Side-chain replacements in a minibinder for a ComF family protein

The starting design is a helical minibinder of 69 residues, set against a loop-rich surface of its target, a ComF family protein from Pseudomonadota.

Target sequence, possibly a single domain: MLPTACVVCGRAEHVRLCDGCRADLPHSGSACPVCAINCPGGQVCGACLTRPPAFDATVAAFRYAHPVDRLIQSLKYGHDLAVAHALGGIMAQVRPTARFDLIMPVPLHRARLAQRGFNQSVELARAMVGRGVEAICLDGLVRHRATMPQAGLSLTERRRNLRRAFVPRRTFVGQSVLVVDDVMTTGATLDAVARCLKQAGAREVVNLVCARTPAPR

Starting design: VAERLSPDGLIEAAAEYAERRGYRKLARYYRRALRTPEGRRDGLQFARARAKKRAFREFLREYIRRVLR

This is the structural model for those sequences.
């Protein structure tokens, strides 16, 4: 018999996210329908109007804020699959209602996958699909490491590096793809994925992310 | 093909597409855009850009066949 506790509040529970903390999660509010950045009135944000990304829409379940940041870190660094199940279930409730031909977790590059032992976006996608019929595509894209870590690069430089980061392993002609990721920061990774998919023939690319970082103040 | 619709008609088509796909926030965006002159201007610009994308362009061909006889 293994005791468990809520990741957020620490109280003894049967689940890793108790109902009280679940009710208090920072759900996505008014947001740009393209990139899911917080945006008053649900307007399309200026960046998406000026430089439209390759993806067609983004849905975020949450704003990246307490306690969702702790939940994502518990999954990412603690391999807490019960947290993946809780978050993926909520993602299933907020996703687009139409069926997609493919569900595609954003691939983790080979070195990071070897180091971490799993891809958290795959676990979220599995939990989101659950017993559903949509195919999860694990090997359709390959991610190559750029020569430098992205942390030291401008947005423009990150976009340039990311254009080369993804290579398709198949065509996607006429297919609709729901791309799944844990956290969307600038959207540069998801834009690169969508460009790759569209160049390989995808008809439509929509992102479903667990959390979207807020706009800088 | 988007040019065969009025500006408001294109925004309405974009809203209907988003509703059928269950893109709830995108559908709301287009429906709200029809309420003000500023919203119509921005919504039209965005709907025209989207009409160049494959999925919406294909929807528009079928939509136009239905609404314009």
């Amino acid at each position: 018999m293994l005791p468990t506790a809520c990741v957020v509040c620490g109280r003894a529970e049967h689940v890793r996210l108790c109902d009280g903390c679940r009710a208090d999660l920072p759900h996505s509010g008014s947001a740009c329908p393209v990139c899911a950045i917080n945006c008053p009135g649900g307007q399309v944000c200026g960046a998406c109007l000026t430089r439209p990304p390759a993806f067609d829409a983004t849905v975020a379940a949450f704003r990246y804020a307490h306690p969702v940041d702790r939940l994502i870190q518990s999954l990412k660094y603690g391999h807490d699959l019960a947290v993946a199940h809780a978050l993926g279930g909520i993602m299933a409730q907020v996703r687009p209602t139409a069926r997609f031909d493919l569900i595609m977790p954003v691939p983790l590059h080979r070195a990071r996958l070897a180091q971490r032992g799993f891809n958290q976006s795959v676990e979220l996608a599995r939990a989101m699909v659950g017993r559903g019929v949509e195919a999860i595509c694990l090997d359709g894209l390959v991610r190559h490491r750029a020569t430098m870590p992205q942390a030291g690069l401008s947005l423009t430089e990150r976009r340039r590096n990311l254009r080369r980061a993804f290579v398709p392993r198949r065509t996607f002609v006429g297919q609709s793809v729901l791309v799944v990721d844990d956290v969307m920061t600038t959207g540069a990774t998801l834009d690169a994925v969508a460009r790759c998919l569209k160049q390989a023939g995808a008809r439509e690319v929509v992102n479903l992310v667990c959390a979207r970082t807020p706009a800088p103040r | 093909v988007a040019e065969r619709l009025s500006p408001d008609g294109l925004i309405e088509a974009a809203a209907e597409y988003a509703e059928r796909r269950g893109y709830r926030k995108l559908a709301r965006y287009y429906r709200r855009a029809l309420r003000t002159p500023e919203g119509r201007r921005d919504g039209l610009q965005f709907a025209r850009a989207r009409a160049k994308k494959r999925a919406f362009r294909e929807f528009l061909r079928e939509y136009i066949r239905r609404v314009l006889r």

The binder's first and fourth helices lie by target A98, R203 and E204, while its second and third cover a patch around target P33 and V34. All structures and outcomes here are computed predictions, plausible but untested by experiment. Each mutant is made from, and compared with, the parent sequence, meaning the best binder design so far.

1. Problem: Binder loop residue Y23 rests against target P96, E204 and V206 and hydrogen-bonds to E204. Suppose Y23R were present. Would the predicted binding be poorer? Solution: Yes, far poorer. The mutant cannot be placed reliably on the target. A charged side chain probably suits the nonpolar surface around P96 badly.

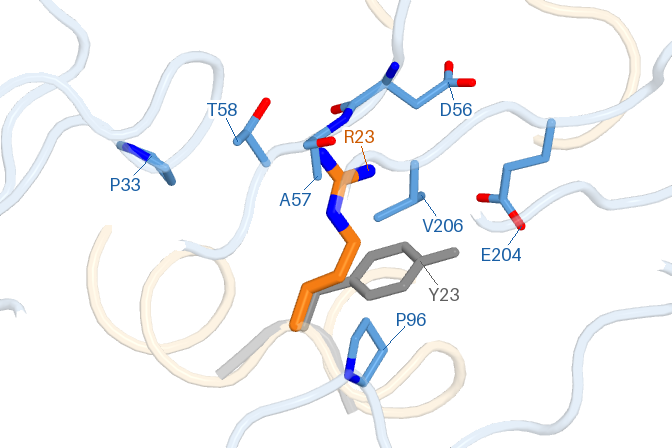
Y23R laid onto the parent's pose, with the old side chain gray, the new one orange and target residues, including P96, E204 and V206, blue. Each close-up shows one of several predicted models, with close polar atoms joined by dashes; some don't hold up in repeat predictions, and the text doesn't count them.

2. Problem: In the binder's second helix, K25 touches target P33 and hydrogen-bonds to S28 and the backbone of G29. Would K25R tighten or loosen the modelled grip? Solution: Neither, likely, so K25 stays. Arginine bonds to the backbones of S28 and G29 and still meets P33, so one long, positive side chain seems to stand in for the other.

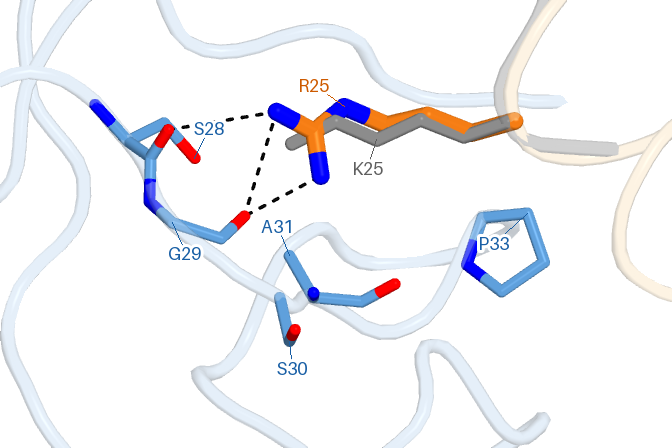
K25R beside target S28, G29 and P33.

3. Problem: Y23S removes the binder ring that lies against target P96, E204 and V206. Can you tell me whether predicted binding is better or worse than for the parent sequence? Solution: Much worse. No dependable bound arrangement emerges. Serine keeps a hydroxyl, but is probably too short and polar to cover this surface.

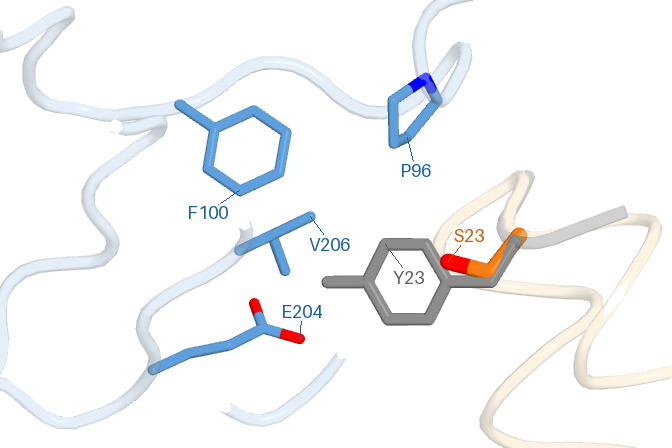
Y23S with target P96, F100, E204 and V206.

4. Problem: R50, in the binder's third helix, hydrogen-bonds to the backbone of target D56. Does R50L reduce the computed affinity? Solution: Yes, sharply. The binder's position becomes uncertain, leaving no contacts to explain the loss. A branched, nonpolar side chain may be ill suited to this polar spot.

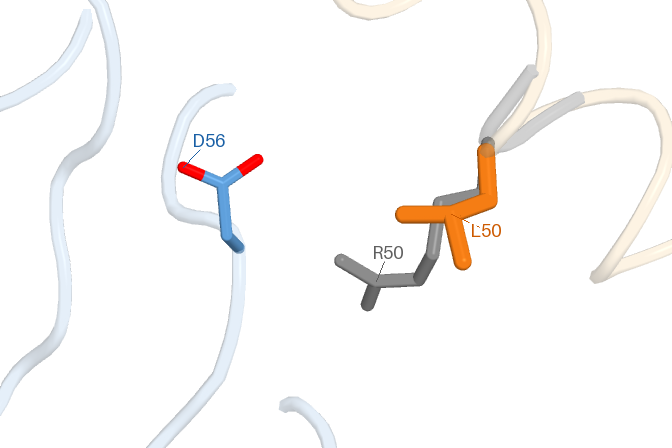
R50L next to target D56.

5. Problem: Suppose R50Q replaced the same binder arginine, which bonds to the backbone of target D56. Would this be a poorer binder in the model? Solution: No, a far better one, and it becomes the parent sequence. Glutamine only grazes target P52, so its contacts do not explain the gain. The bond to D56 is evidently dispensable, and the site may prefer a polar but uncharged residue.

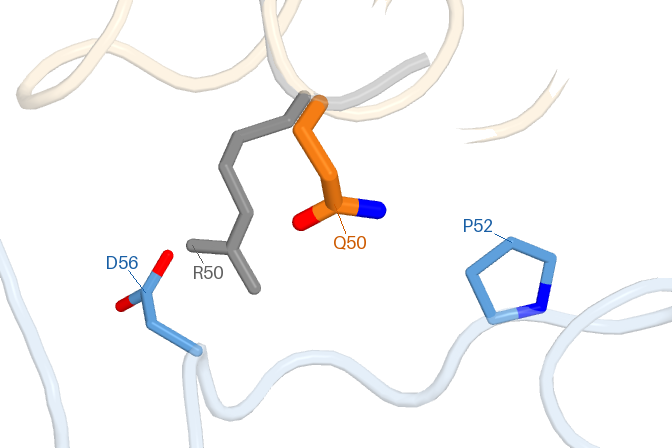
R50Q with target P52 and D56.

6. Problem: G22, in the loop after the binder's first helix, just brushes target P96 and T97. Would G22Y be expected to tighten or loosen the grip? Solution: Loosen it greatly. The model finds no convincing fit. The loop may need a backbone shape that glycine adopts easily, or may lack room for a ring.

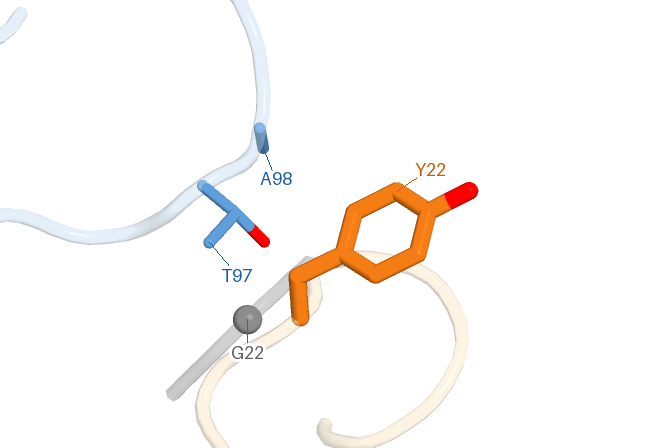
G22Y near target T97 and A98.

7. Problem: F46, in the binder's third helix, nestles against target V34, V44 and L49. Does F46Y leave predicted binding better or worse? Solution: Worse. Tyrosine meets the same residues, while elsewhere binder R21 loses a hydrogen bond to the backbone of target R99. The added hydroxyl may be costly to bury in a hydrophobic patch.

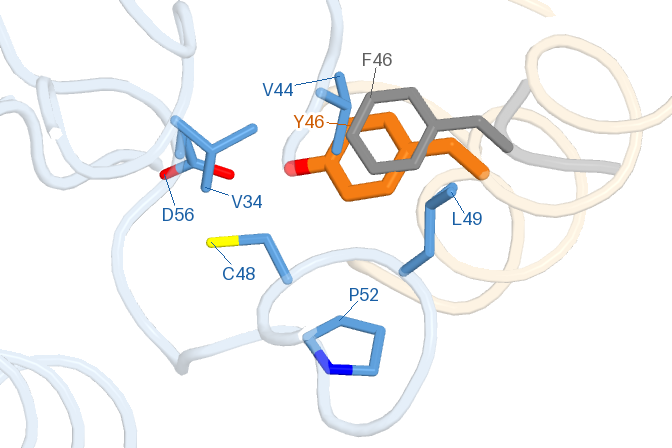
F46Y among target V34, V44 and L49.

8. Problem: Y29, in the binder's second helix, lies across target P33, Q43 and V44. Does Y29P reduce the predicted affinity? Solution: Yes, severely. The mutant has no trustworthy placement. Proline removes the aromatic surface and cannot donate a backbone hydrogen bond, so it probably disturbs the helix too.

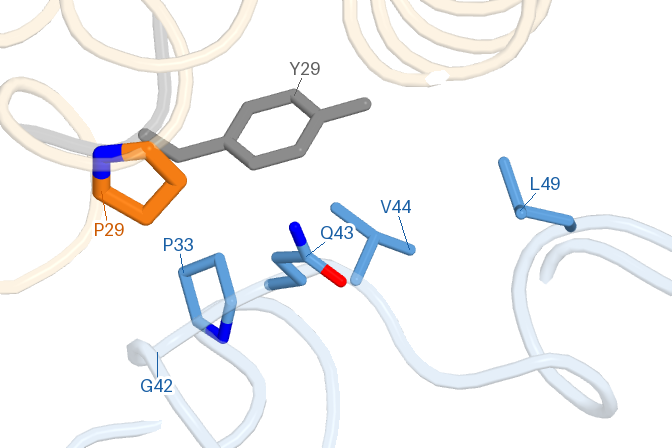
Y29P facing target P33, Q43 and V44.

9. Problem: Suppose G22L were present, where the binder's glycine skims target P96 and T97. Would modelled binding be poorer? Solution: Yes, far poorer. Leucine leans on target A98 and binder Y23 gains contact with target D56, but binder R21 loses its packing against A98 and its hydrogen bonds to the target backbone at A98 and R99. Bulk here appears to dislodge the neighbouring residue.

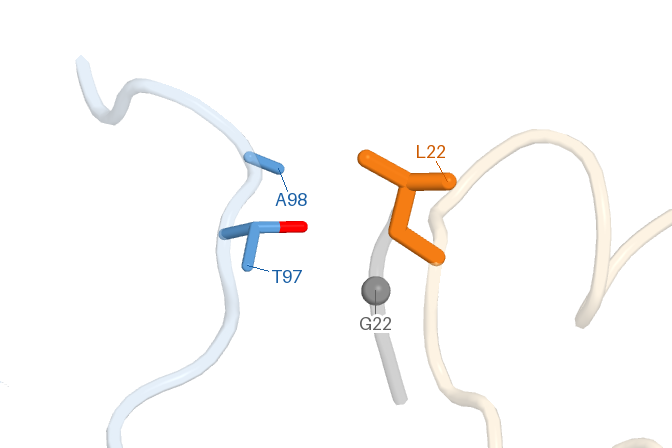
G22L near target T97 and A98.

10. Problem: A55, in the binder's fourth helix, sits against target R203 and E204. Would A55E tighten or loosen the predicted grip? Solution: Loosen it, by a wide margin. No reliable complex is found. Although glutamate could in principle pair with R203, it probably crowds the site and may repel E204.

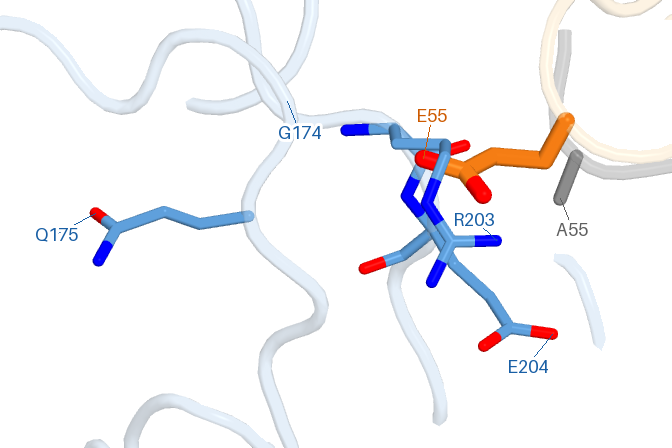
A55E laid onto the parent's pose, near target R203 and E204.

11. Problem: Binder Y23 contacts target P96 and V206 and both touches and hydrogen-bonds to E204. Can you tell me whether Y23L leaves computed binding better or worse? Solution: Better, and this replacement joins R50Q in the parent sequence. Leucine settles against target A57 and P96 without the hydrogen bond. Taken with the arginine and serine mutants, this suggests that hydrophobic fit matters most here.

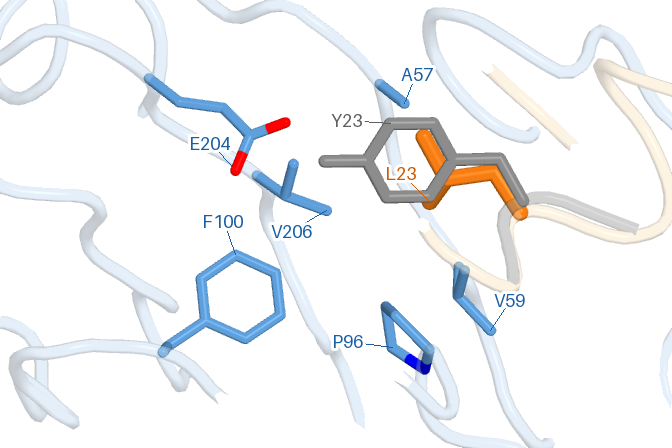
Y23L with target A57, P96, E204 and V206.

12. Problem: Binder A55 touches target R203 and E204 and now shares a backbone hydrogen bond with R203. Does A55L reduce the expected affinity? Solution: Yes, greatly. Leucine keeps both neighbours but loses the bond. Binder K53 loses its bonds to the backbone of target P53 and F55, and binder R54 no longer rests on R203. New salt bridges (binder K53 to target D56, binder E58 to target R203) and contact between binder L23 and target V206 do not compensate. The larger side chain probably shifts this end of the binder.

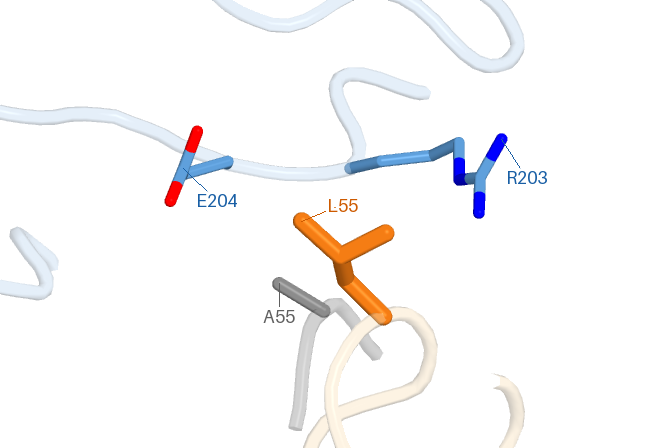
A55L beside target R203 and E204.

13. Problem: R21, in the binder's first helix, lies against target A98, bonds to the backbones of A98 and R99, and forms a salt bridge with E204. Suppose R21E were present. Would predicted binding suffer? Solution: Yes, heavily. Glutamate pairs with target R203 but presses against the like-charged E204. Binder Y17 loses its bond to E204, and binder K25 its bonds to target S28 and G29, although binder K53 gains a salt bridge with target D56. Reversing the charge seems to unsettle the wider interface.

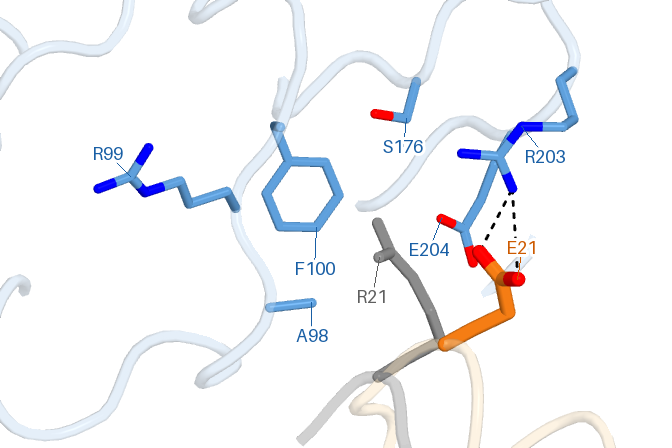
R21E with target A98, R99, R203 and E204.

14. Problem: Binder A55 is tucked against target R203 and E204, with a backbone bond to R203. Would A55G tighten or loosen the computed grip? Solution: Probably neither, and the parent sequence keeps alanine. Glycine gives up the packing but retains the bond. Binder R21 trades packing against target A98 for E204, and binder L23 reaches target V206. Close backbone approach seems more important than the methyl group.

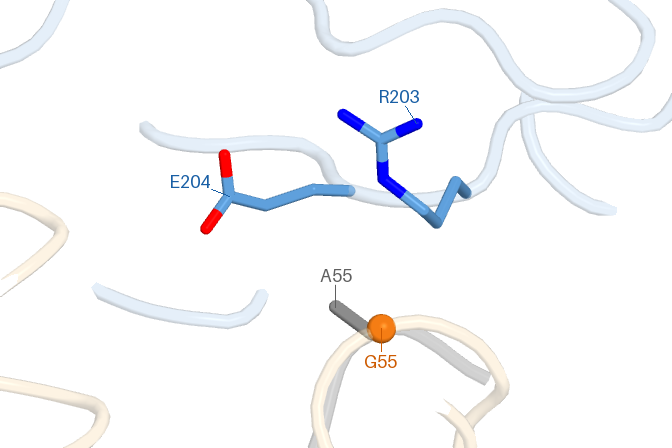
A55G beside target R203 and E204.

15. Problem: Y29W enlarges the binder ring that covers target P33, Q43 and V44. Is binding predicted to be better or worse? Solution: Worse. Tryptophan keeps Q43 and V44 but exchanges P33 for target L49. Binder K25 loses its bond to target S28, and binder A55 its backbone bond to target R203, despite gains such as binder F46 meeting target P52. The bigger ring may nudge the binder out of register.

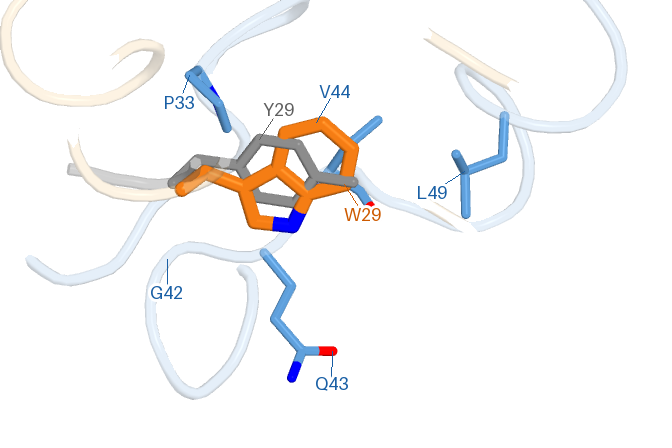
Y29W with target P33, Q43, V44 and L49.

16. Problem: Y29R puts a charged side chain where the binder's tyrosine meets target P33, Q43 and V44. Does it reduce the modelled affinity? Solution: Yes, drastically. Where the mutant would sit is unclear. Flexible, charged arginine is probably a poor substitute for an aromatic ring on this largely nonpolar patch.

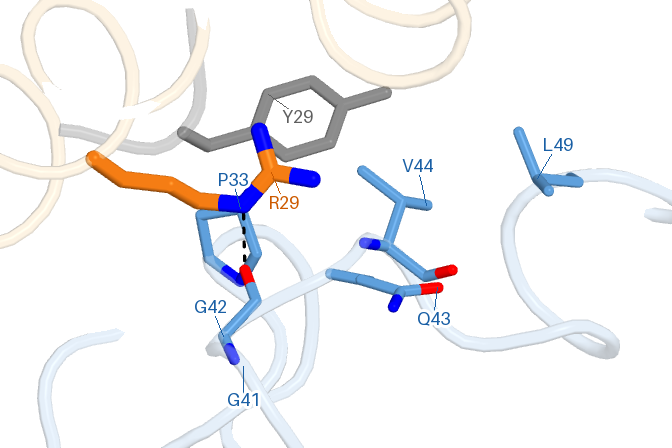
Y29R facing target P33, Q43 and V44.

The best design overall carries R50Q/Y23L. It is predicted to bind far better than the starting design, and its interface is modelled with confidence.

Final design: VAERLSPDGLIEAAAEYAERRGLRKLARYYRRALRTPEGRRDGLQFARAQAKKRAFREFLREYIRRVLR

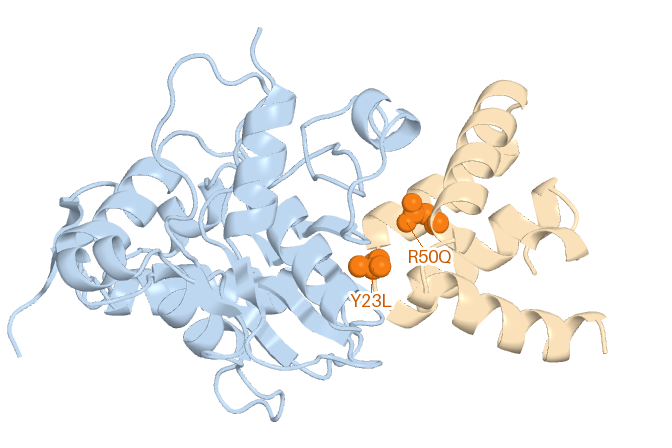
The final complex, with the target pale blue, the binder pale orange and the side chains of R50Q/Y23L as orange spheres.

The predictions favor a binder that covers the target's nonpolar patches with well-fitted side chains: L23 against target A57 and P96, L26 and Y29 around target P33, and F46 against target V34, V44 and L49. Polar contacts appear to set the alignment. Binder R21 supplies a positive charge beside target E204, supported by binder Y17, while binder R21, K25, K53, R54 and A55 all hydrogen-bond to the target's backbone.

Among the residues tried in the binder, the predictions also favor glycine at 22, lysine or arginine at 25, neutral and polar glutamine at 50, and alanine or glycine at 55. They argue against bulk at 22 or 55, a negative charge at 21, a charged or small polar residue at 23, leucine at 50, an added hydroxyl at 46, and proline, arginine or tryptophan in place of Y29.